Mutating a minibinder against a helicase helix-turn-helix protein

The target was the helicase helix-turn-helix domain-containing protein from Desmophyllum pertusum.

Target sequence: MAAARSVREGKISRPEEQTEKRSVSSKQHLLKLYGKRTESNQKLRAVDSFDKGMDLADIARELCVQRPTVEVYLIDGLGAGKEVDHNRLGNQLDVTEDHFLLLQAELSLKSRLREVKQSCPDFTYNQIRFVLACLIRDPEV

Starting minibinder sequence: MSVEDLSAEEKKRRLERLKRKYKRIFERFKREKDLERMKRAIREFLREAKEELGFNYEGALNEDEEDVDDALENGLMLFDMIEEDIDALQ

The two are predicted to dock like this:
């Protein structure tokens, strides 16, 4: 880990007290939005097939489900700590770094995913949920 | 007519009919705060969507909701996901 902090000079006047409280609330808040997801054989098959290099359309065909359902399966796997390449999945979902930052901000403020969707109607629910899964896995969120 | 032969427009019409049917059912169970019937209604919606539209979204259902309002939000999300899929066919 780098010796340099991620906090930028001059932009934060009194961050210590508020940052600590906000960090704890944000993690609990994000976990609440994420919810609890059950495992299934089809989810495990989707994760395995994705790891072997299949794209989403091919997995959907293999499992006889719609592409957005495959997206759910892979996002659920990612959030559960499974071996899901999040950069590859993000590219398949068309989530850029700018999209990630925007959705991260909205996810921190809203109590329900539908409220995030209302604020960002051009994003699909799976794009929103992908960012959420990445955030709950990342220890520095 | 087989669901494989349906146009996107016919699929949209069928989806709108299903949404109207299930919105009334969901609103009833929301008023009654009946979580279990809400979850069953969402599963039945997905079953009908599979039969009428050929779309299998049963895996997208979140069954861990403990509040009827959260379950309703899940059902409304599924309406949007299916509509997005139909729009992608055009």
């Amino acid at each position: 880990m780098a010796a340099a902090r991620s906090v930028r000079e001059g932009k934060i006047s009194r961050p210590e007290e508020q940052t600590e409280k906000r960090s704890v609330s944000s993690k609990q808040h994000l976990l609440k939005l994420y919810g609890k997801r059950t495992e299934s054989n089809q989810k495990l098959r989707a994760v395995d097939s994705f790891d072997k290099g299949m794209d989403l359309a091919d997995i959907a065909r293999e499992l006889c489900v719609q592409r957005p359902t495959v997206e759910v399966y892979l996002i659920d796997g990612l959030g559960a700590g499974k071996e899901v390449d999040h950069n590859r999945l993000g590219n398949q979902l068309d989530v850029t770094e700018d999209h990630f930052l925007l959705l991260q901000a909205e996810l921190s403020l809203k109590s329900r995913l539908r409220e995030v969707k209302q604020s960002c109607p051009d994003f699909t629910y799976n794009q929103i949920r992908f960012v959420l899964a990445c955030l709950i896995r990342d220890p520095e969120v | 007519m087989s669901v494989e032969d349906l146009s996107a427009e016919e699929k949209k019409r069928r989806l709108e009919r299903l949404k109207r049917k299930y919105k009334r059912i969901f609103e009833r169970f929301k008023r009654e705060k009946d979580l279990e019937r809400m979850k069953r209604a969402i599963r039945e919606f997905l079953r009908e969507a599979k039969e009428e539209l050929g779309f299998n979204y049963e895996g997208a259902l979140n069954e861990d909701e403990e509040d009827v309002d959260d379950a309703l939000e899940n059902g409304l999300m599924l309406f949007d996901m299916i509509e997005e899929d139909i729009d992608a066919l055009q």

All structures and affinities described here were predicted by computation, with no measurements behind them.

The first design changed binder aspartate 85 to glutamate, at a helix 3 position resting against target Pro68. Predicted affinity was essentially unchanged, so the starting binder remained the reference. The longer side chain only grazed the proline.

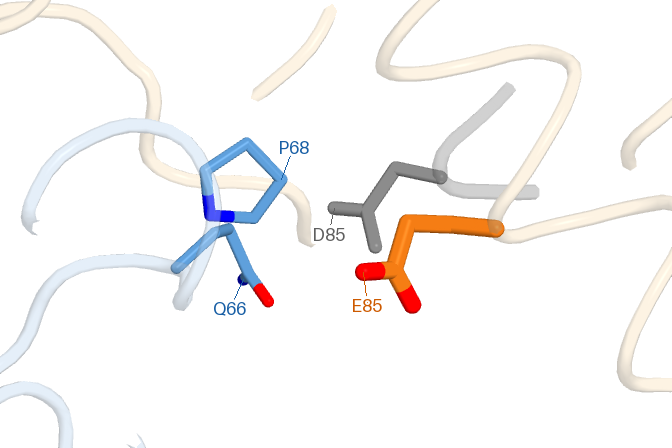
Aspartate 85 to glutamate near target Gln66 and Pro68, with the old side chain gray, the new one orange and target residues blue. Throughout, dashed lines are the polar contacts of just the one model drawn; the text counts only contacts that most of the models share.

Next came asparagine 56 to valine and alanine 60 to isoleucine in the binder's loop, with methionine 77 to tyrosine in helix 3. Asn56 had contacted target Val65 and Thr69, Ala60 target Val72, and Met77 target Tyr125. Predicted affinity was far lower. No reliable binding arrangement emerged, perhaps because branched or bulkier side chains fitted poorly.

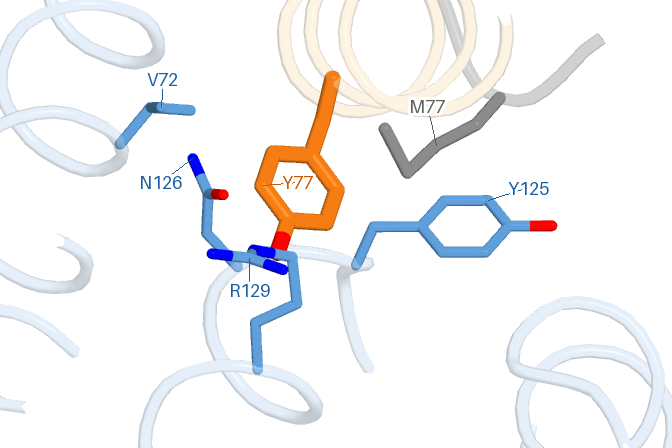
Methionine 77 to tyrosine, laid onto the reference pose, with target Val72, Tyr125, Asn126 and Arg129.

The third design combined asparagine 56 to methionine, glutamate 84 to glutamine and aspartate 85 to tyrosine. The originals had met target Val65, Lys117 and Pro68, respectively, Glu84 through a salt bridge. The set was expected to reduce affinity sharply. The binder could not be placed with confidence, and removing two acids may have weakened its attraction to a basic surface.

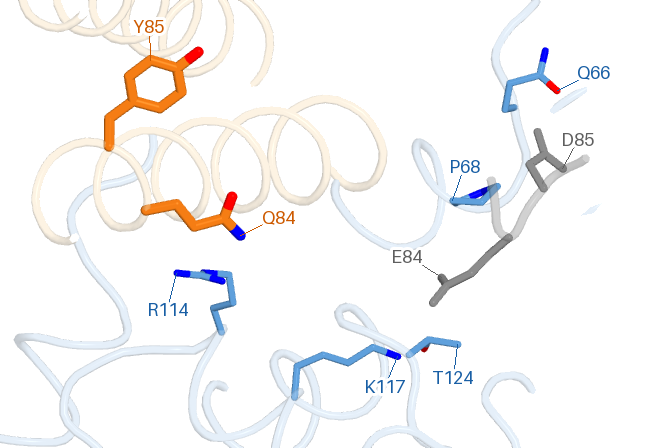
Glutamate 84 to glutamine and aspartate 85 to tyrosine, laid onto the reference pose, with target Pro68, Lys117 and Thr124.

The fourth changed tyrosine 57 to valine, aspartate 67 to arginine, glutamate 73 to tyrosine and methionine 81 to isoleucine. In the loop, Tyr57 had touched target Gln66 and Pro68, while Asp67 lacked a partner. In helix 3, Glu73 had paired with target Arg114, and Met81 had touched target Pro68. Predicted affinity was lower. The binder shifted, Ile81 met target Tyr125, and Val57 lost contact. Tyr73 lay against target Arg112 without replacing the salt bridge, a plausible part of the cost.

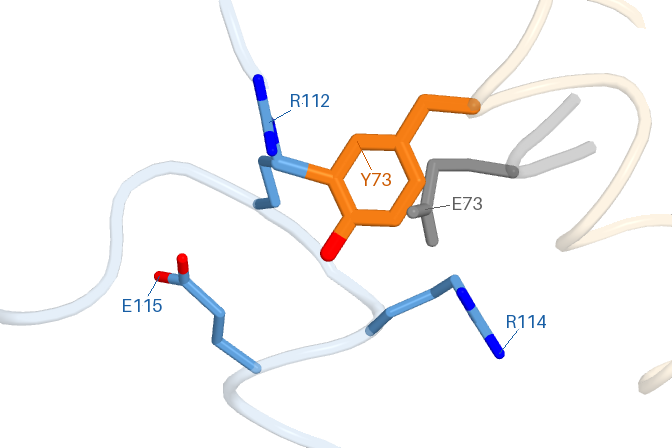
Glutamate 73 to tyrosine, with target Arg112, Arg114 and Glu115.

Alanine 88 to arginine altered a helix 3 position with no lasting target contact. Predicted affinity was far higher, and this design became the reference. Arg88 formed a salt bridge with target Glu71, despite lying near target Arg67. The binder repositioned, and its loop gained hydrogen bonds to target Lys36, Arg37 and Tyr73, so the benefit probably extended beyond the new charge pair.

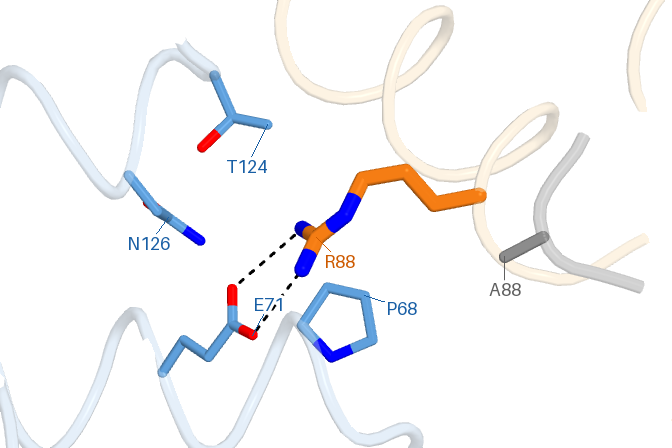
Alanine 88 to arginine, with target Pro68, Glu71, Thr124 and Asn126.

The sixth design carried asparagine 56 to tryptophan, tyrosine 57 to histidine, aspartate 80 to valine and leucine 89 to valine. Their target partners had included Tyr73, Val72, Arg114 and Gln66, respectively. Together they were expected to reduce affinity greatly. Trp56 met target Val65 and His57 bonded to target Thr69, but the hydrogen bond to Tyr73 and Asp80's salt bridge to Arg114 disappeared, possibly outweighing those gains.

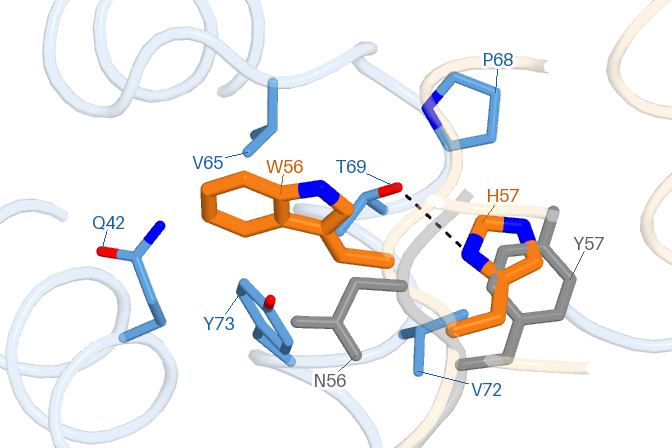
Asparagine 56 to tryptophan and tyrosine 57 to histidine, with target Val65, Thr69, Val72 and Tyr73.

Aspartate 85 to glutamate was then tried alongside Arg88, where the aspartate still touched target Pro68. Predicted affinity was lower. Glu85 hydrogen-bonded to target Gln66, but the binder moved and lost its loop bonds to target Lys36, Arg37 and Tyr73. The effect of one extra methylene apparently depended on its surroundings.

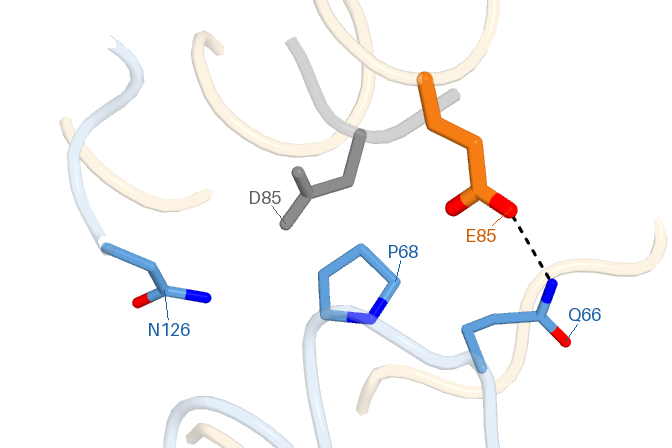
Aspartate 85 to glutamate, with target Gln66, Pro68 and Asn126.

Aspartate 80 to tryptophan replaced a helix 3 acid that paired with target Arg114 and leaned on target Tyr125. This mutation was expected to reduce affinity markedly. The ring still reached Tyr125, but the salt bridge vanished, as did binder Leu76's contact with Arg114. Lost charge and added bulk could both have mattered.

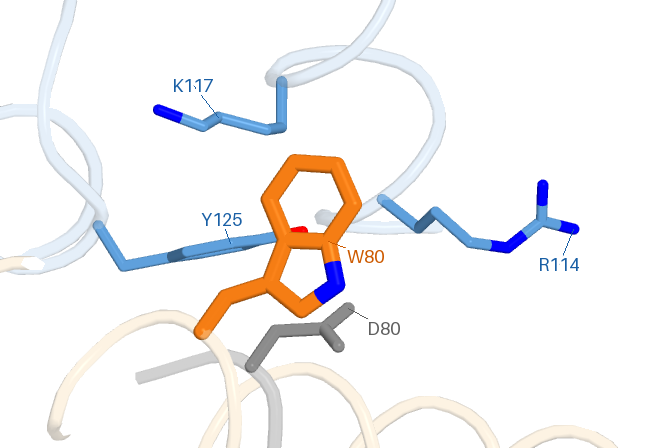
Aspartate 80 to tryptophan, with target Arg114, Lys117 and Tyr125.

Three loop mutations followed: glycine 54 to leucine, glycine 59 to tyrosine and glutamate 63 to aspartate. Gly54 had skimmed target Gln66 and Thr69, while the other two had bonded through their backbones to target Arg37 and Lys36, respectively. Predicted affinity was much lower. No dependable complex resulted, perhaps because the loop needed a conformation that glycine allowed.

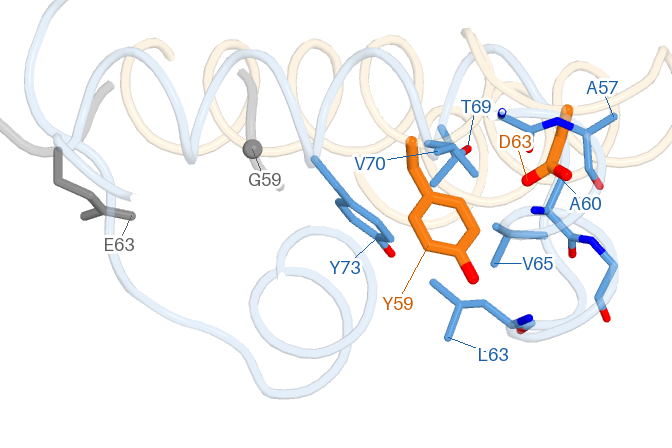
Glycine 59 to tyrosine and glutamate 63 to aspartate, laid onto the reference pose, with target Val65, Thr69 and Tyr73.

Aspartate 69 to alanine changed a residue that only brushed target Arg112. Predicted affinity was far lower, and the binder's placement became uncertain. So faint a contact did not explain this, although an acid early in helix 3 might have stabilized the helix or attracted the arginine from a distance.

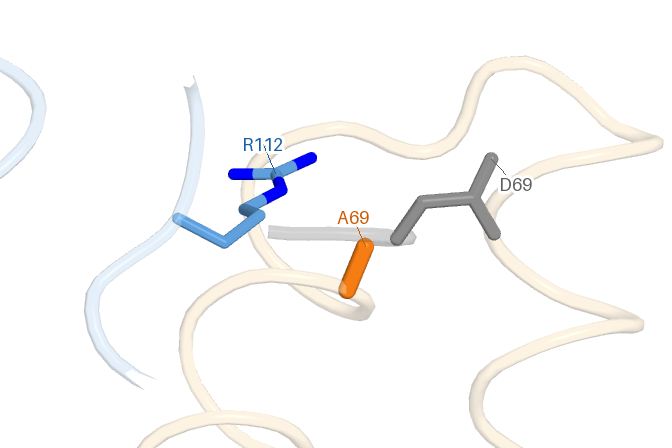
Aspartate 69 to alanine, with target Arg112.

The eleventh design joined aspartate 64 to asparagine, aspartate 69 to glutamine and glutamate 84 to tyrosine. Asp64 had touched target Gly35 and Lys36, Asp69 had grazed target Arg112, and Glu84 had bonded to target Lys117 and the Tyr125 backbone. The combination was expected to reduce affinity. In a shifted complex, the replacements touched target Lys36, Arg112 and Thr124, but Glu84's bonds were gone. Neutralizing three acids likely weakened the charge match.

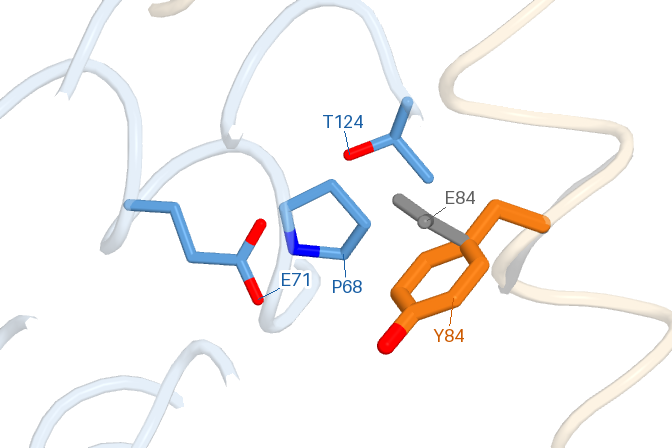
Glutamate 84 to tyrosine, with the old binder laid onto the new pose and target Pro68, Glu71 and Thr124.

Leucine 61 to phenylalanine, leucine 76 to alanine and arginine 88 to tyrosine came next. Leu61 had skirted target Lys36 and Arg37, Leu76 had touched target Arg114, and Arg88 had paired with target Glu71. Predicted affinity was much lower. The binder moved, leaving Phe61 without a partner, Ala76 against target Tyr125 and Tyr88 just reaching target Arg67. Losing the arginine probably contributed, though it was not tested separately.

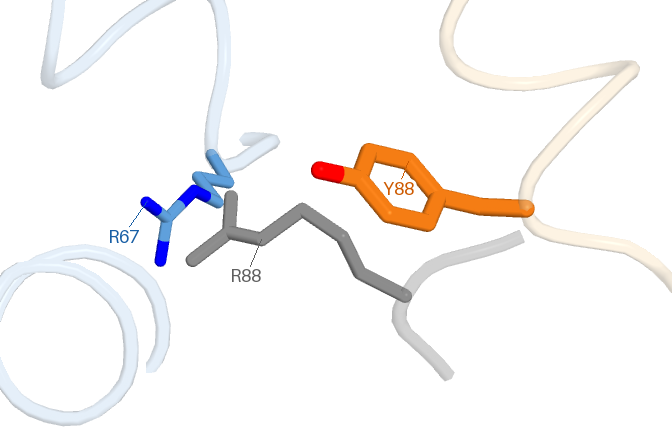
Arginine 88 to tyrosine, with the old binder laid onto the new pose and target Arg67.

The thirteenth design changed alanine 60 to glycine, leucine 61 to tyrosine and glutamate 73 to aspartate. Both loop residues had made glancing contacts around target Arg37, while Glu73 had paired with target Arg112 and Arg114. The set was expected to enhance affinity, and all three mutations entered the reference. The backbones of Gly60 and Tyr61 bonded to target Arg129 and Arg37, respectively, and Asp73 kept the Arg114 bridge. A better-seated loop was a plausible reason, but no single mutation could be credited.

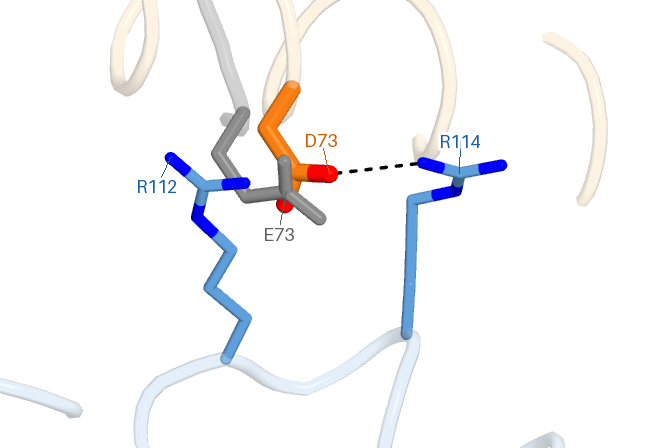
Glutamate 73 to aspartate, with target Arg112 and Arg114.

Glutamate 84 to arginine reversed the charge facing target Lys117. Predicted affinity was far lower. Arg84 paired instead with target Glu71, near target Arg67, and the displaced binder lost hydrogen bonds elsewhere. As the glutamine and tyrosine designs had suggested, this position seemed to need an acid.

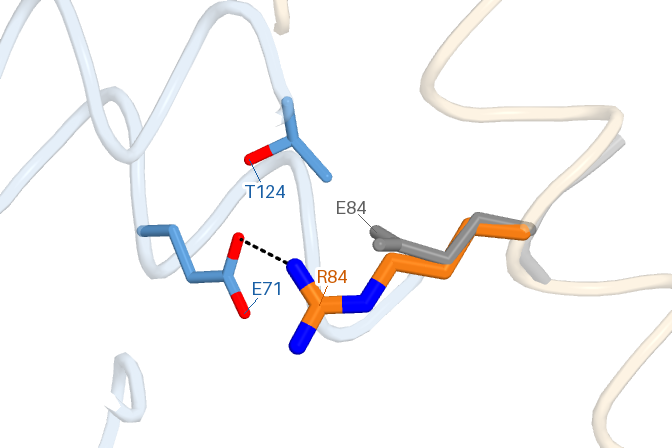
Glutamate 84 to arginine, with the old binder laid onto the new pose and target Glu71 and Thr124.

The next design combined lysine 23 to glutamate, tyrosine 57 to phenylalanine and aspartate 85 to glutamate. Lys23, in helix 1, had no stable target contact, while Tyr57 touched target Val72 and Asp85 target Pro68. These were expected to reduce affinity sharply. Phe57 and Glu85 both settled against target Gln66 and Pro68, while binder Lys11 and Gly54 lost their bonds to Gln66. Glu23 found no partner, and the contacts left the size of the loss unexplained.

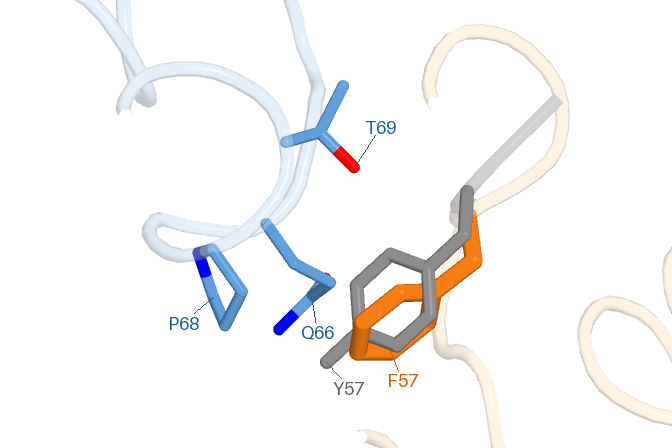
Tyrosine 57 to phenylalanine, with the old binder laid onto the new pose and target Gln66, Pro68 and Thr69.

Tyrosine 57 to phenylalanine and aspartate 85 to glutamate were also combined with methionine 38 to valine and phenylalanine 55 to methionine. Met38, in helix 2, lacked a target partner, and Phe55, in the loop, lay against target Gln66. Predicted affinity was higher, making this the reference. Met55 kept that contact and Glu85 touched target Pro68. The loop reseated, with Phe57 against Gln66 and Pro68, its backbone bonded to target Thr69, and binder Asn56 bonded to the target backbone at Cys64 and Gln66. The contrast with the previous design pointed to Val38, Met55 or keeping Lys23, without separating them.

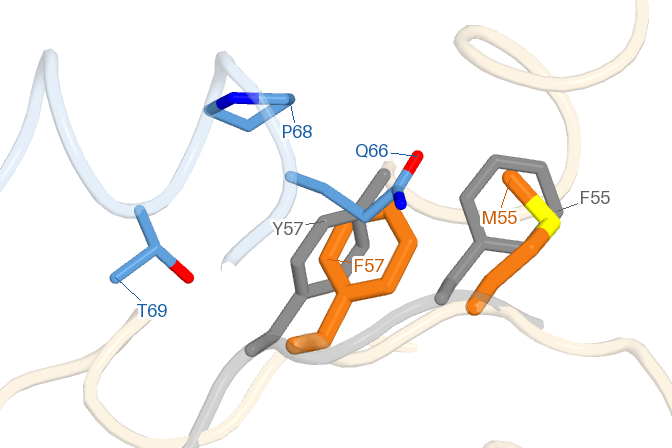
Tyrosine 57 to phenylalanine and phenylalanine 55 to methionine, with the old binder laid onto the new pose and target Gln66, Pro68 and Thr69.

Glycine 60 to aspartate, glutamate 66 to arginine and aspartate 70 to arginine followed. Gly60's backbone had bonded to target Thr69, and the two acids had paired with target Lys36 and Arg112, respectively. Predicted affinity was lower. Asp60 still bonded to Thr69 and Arg70 reached the backbone of target Lys32, but both salt bridges were lost, a likely source of the decline.

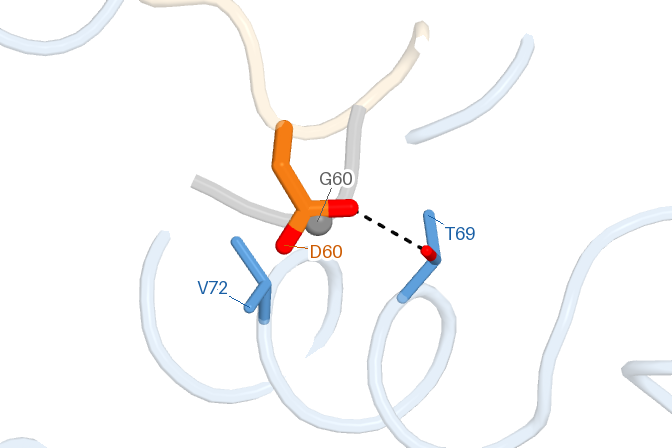
Glycine 60 to aspartate, with target Thr69 and Val72.

Glutamate 58 to lysine changed a loop residue whose backbone bonded to target Thr69. Predicted affinity stayed about the same, and the reference was retained. The bond persisted, presumably because it did not depend on the side chain.

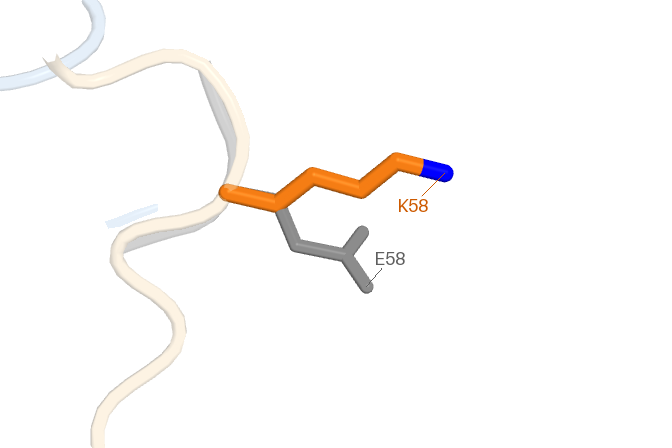
Glutamate 58 to lysine, with no target residue near enough to be drawn.

The best design overall was the sixteenth, with far higher predicted affinity than the start and a confidently modelled interface. It had acquired Val38, Met55, Phe57, Gly60, Tyr61, Asp73, Glu85 and Arg88.

Final sequence: MSVEDLSAEEKKRRLERLKRKYKRIFERFKREKDLERVKRAIREFLREAKEELGMNFEGGYNEDEEDVDDALDNGLMLFDMIEEEIDRLQ

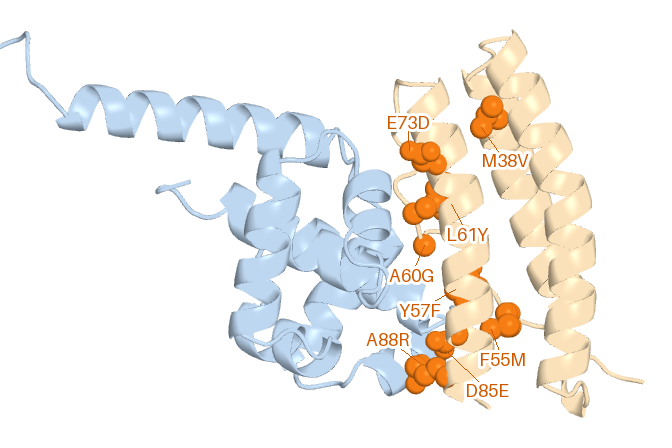
The final complex, with the target pale blue, the binder pale orange and side chains that differ from the start as orange spheres.

The predictions favored a binder that offered acids to this target's basic residues: Glu66 to Lys36, Asp70 to Arg112, Asp73 to Arg112 and Arg114, and Glu84 to Lys117. They also favored keeping binder Asp69 and Asp80, while Met77 supplied a hydrophobic contact with target Tyr125. Arginine at binder position 88 gave the one gain traceable to a single mutation, although its bridge to target Glu71 was absent from the final model.

In the binder's loop, the predictions favored Asn56 bonding to the target backbone, methionine at 55 and an aromatic ring at 57 beside target Gln66, and Asp64 bonding to target Thr38. Much of that loop's hold came through its backbone, notably at target Thr69. They argued against neutralizing or reversing the interface acids that faced basic residues and, less directly because those mutations came in groups, against replacing Asn56 or the loop's glycines.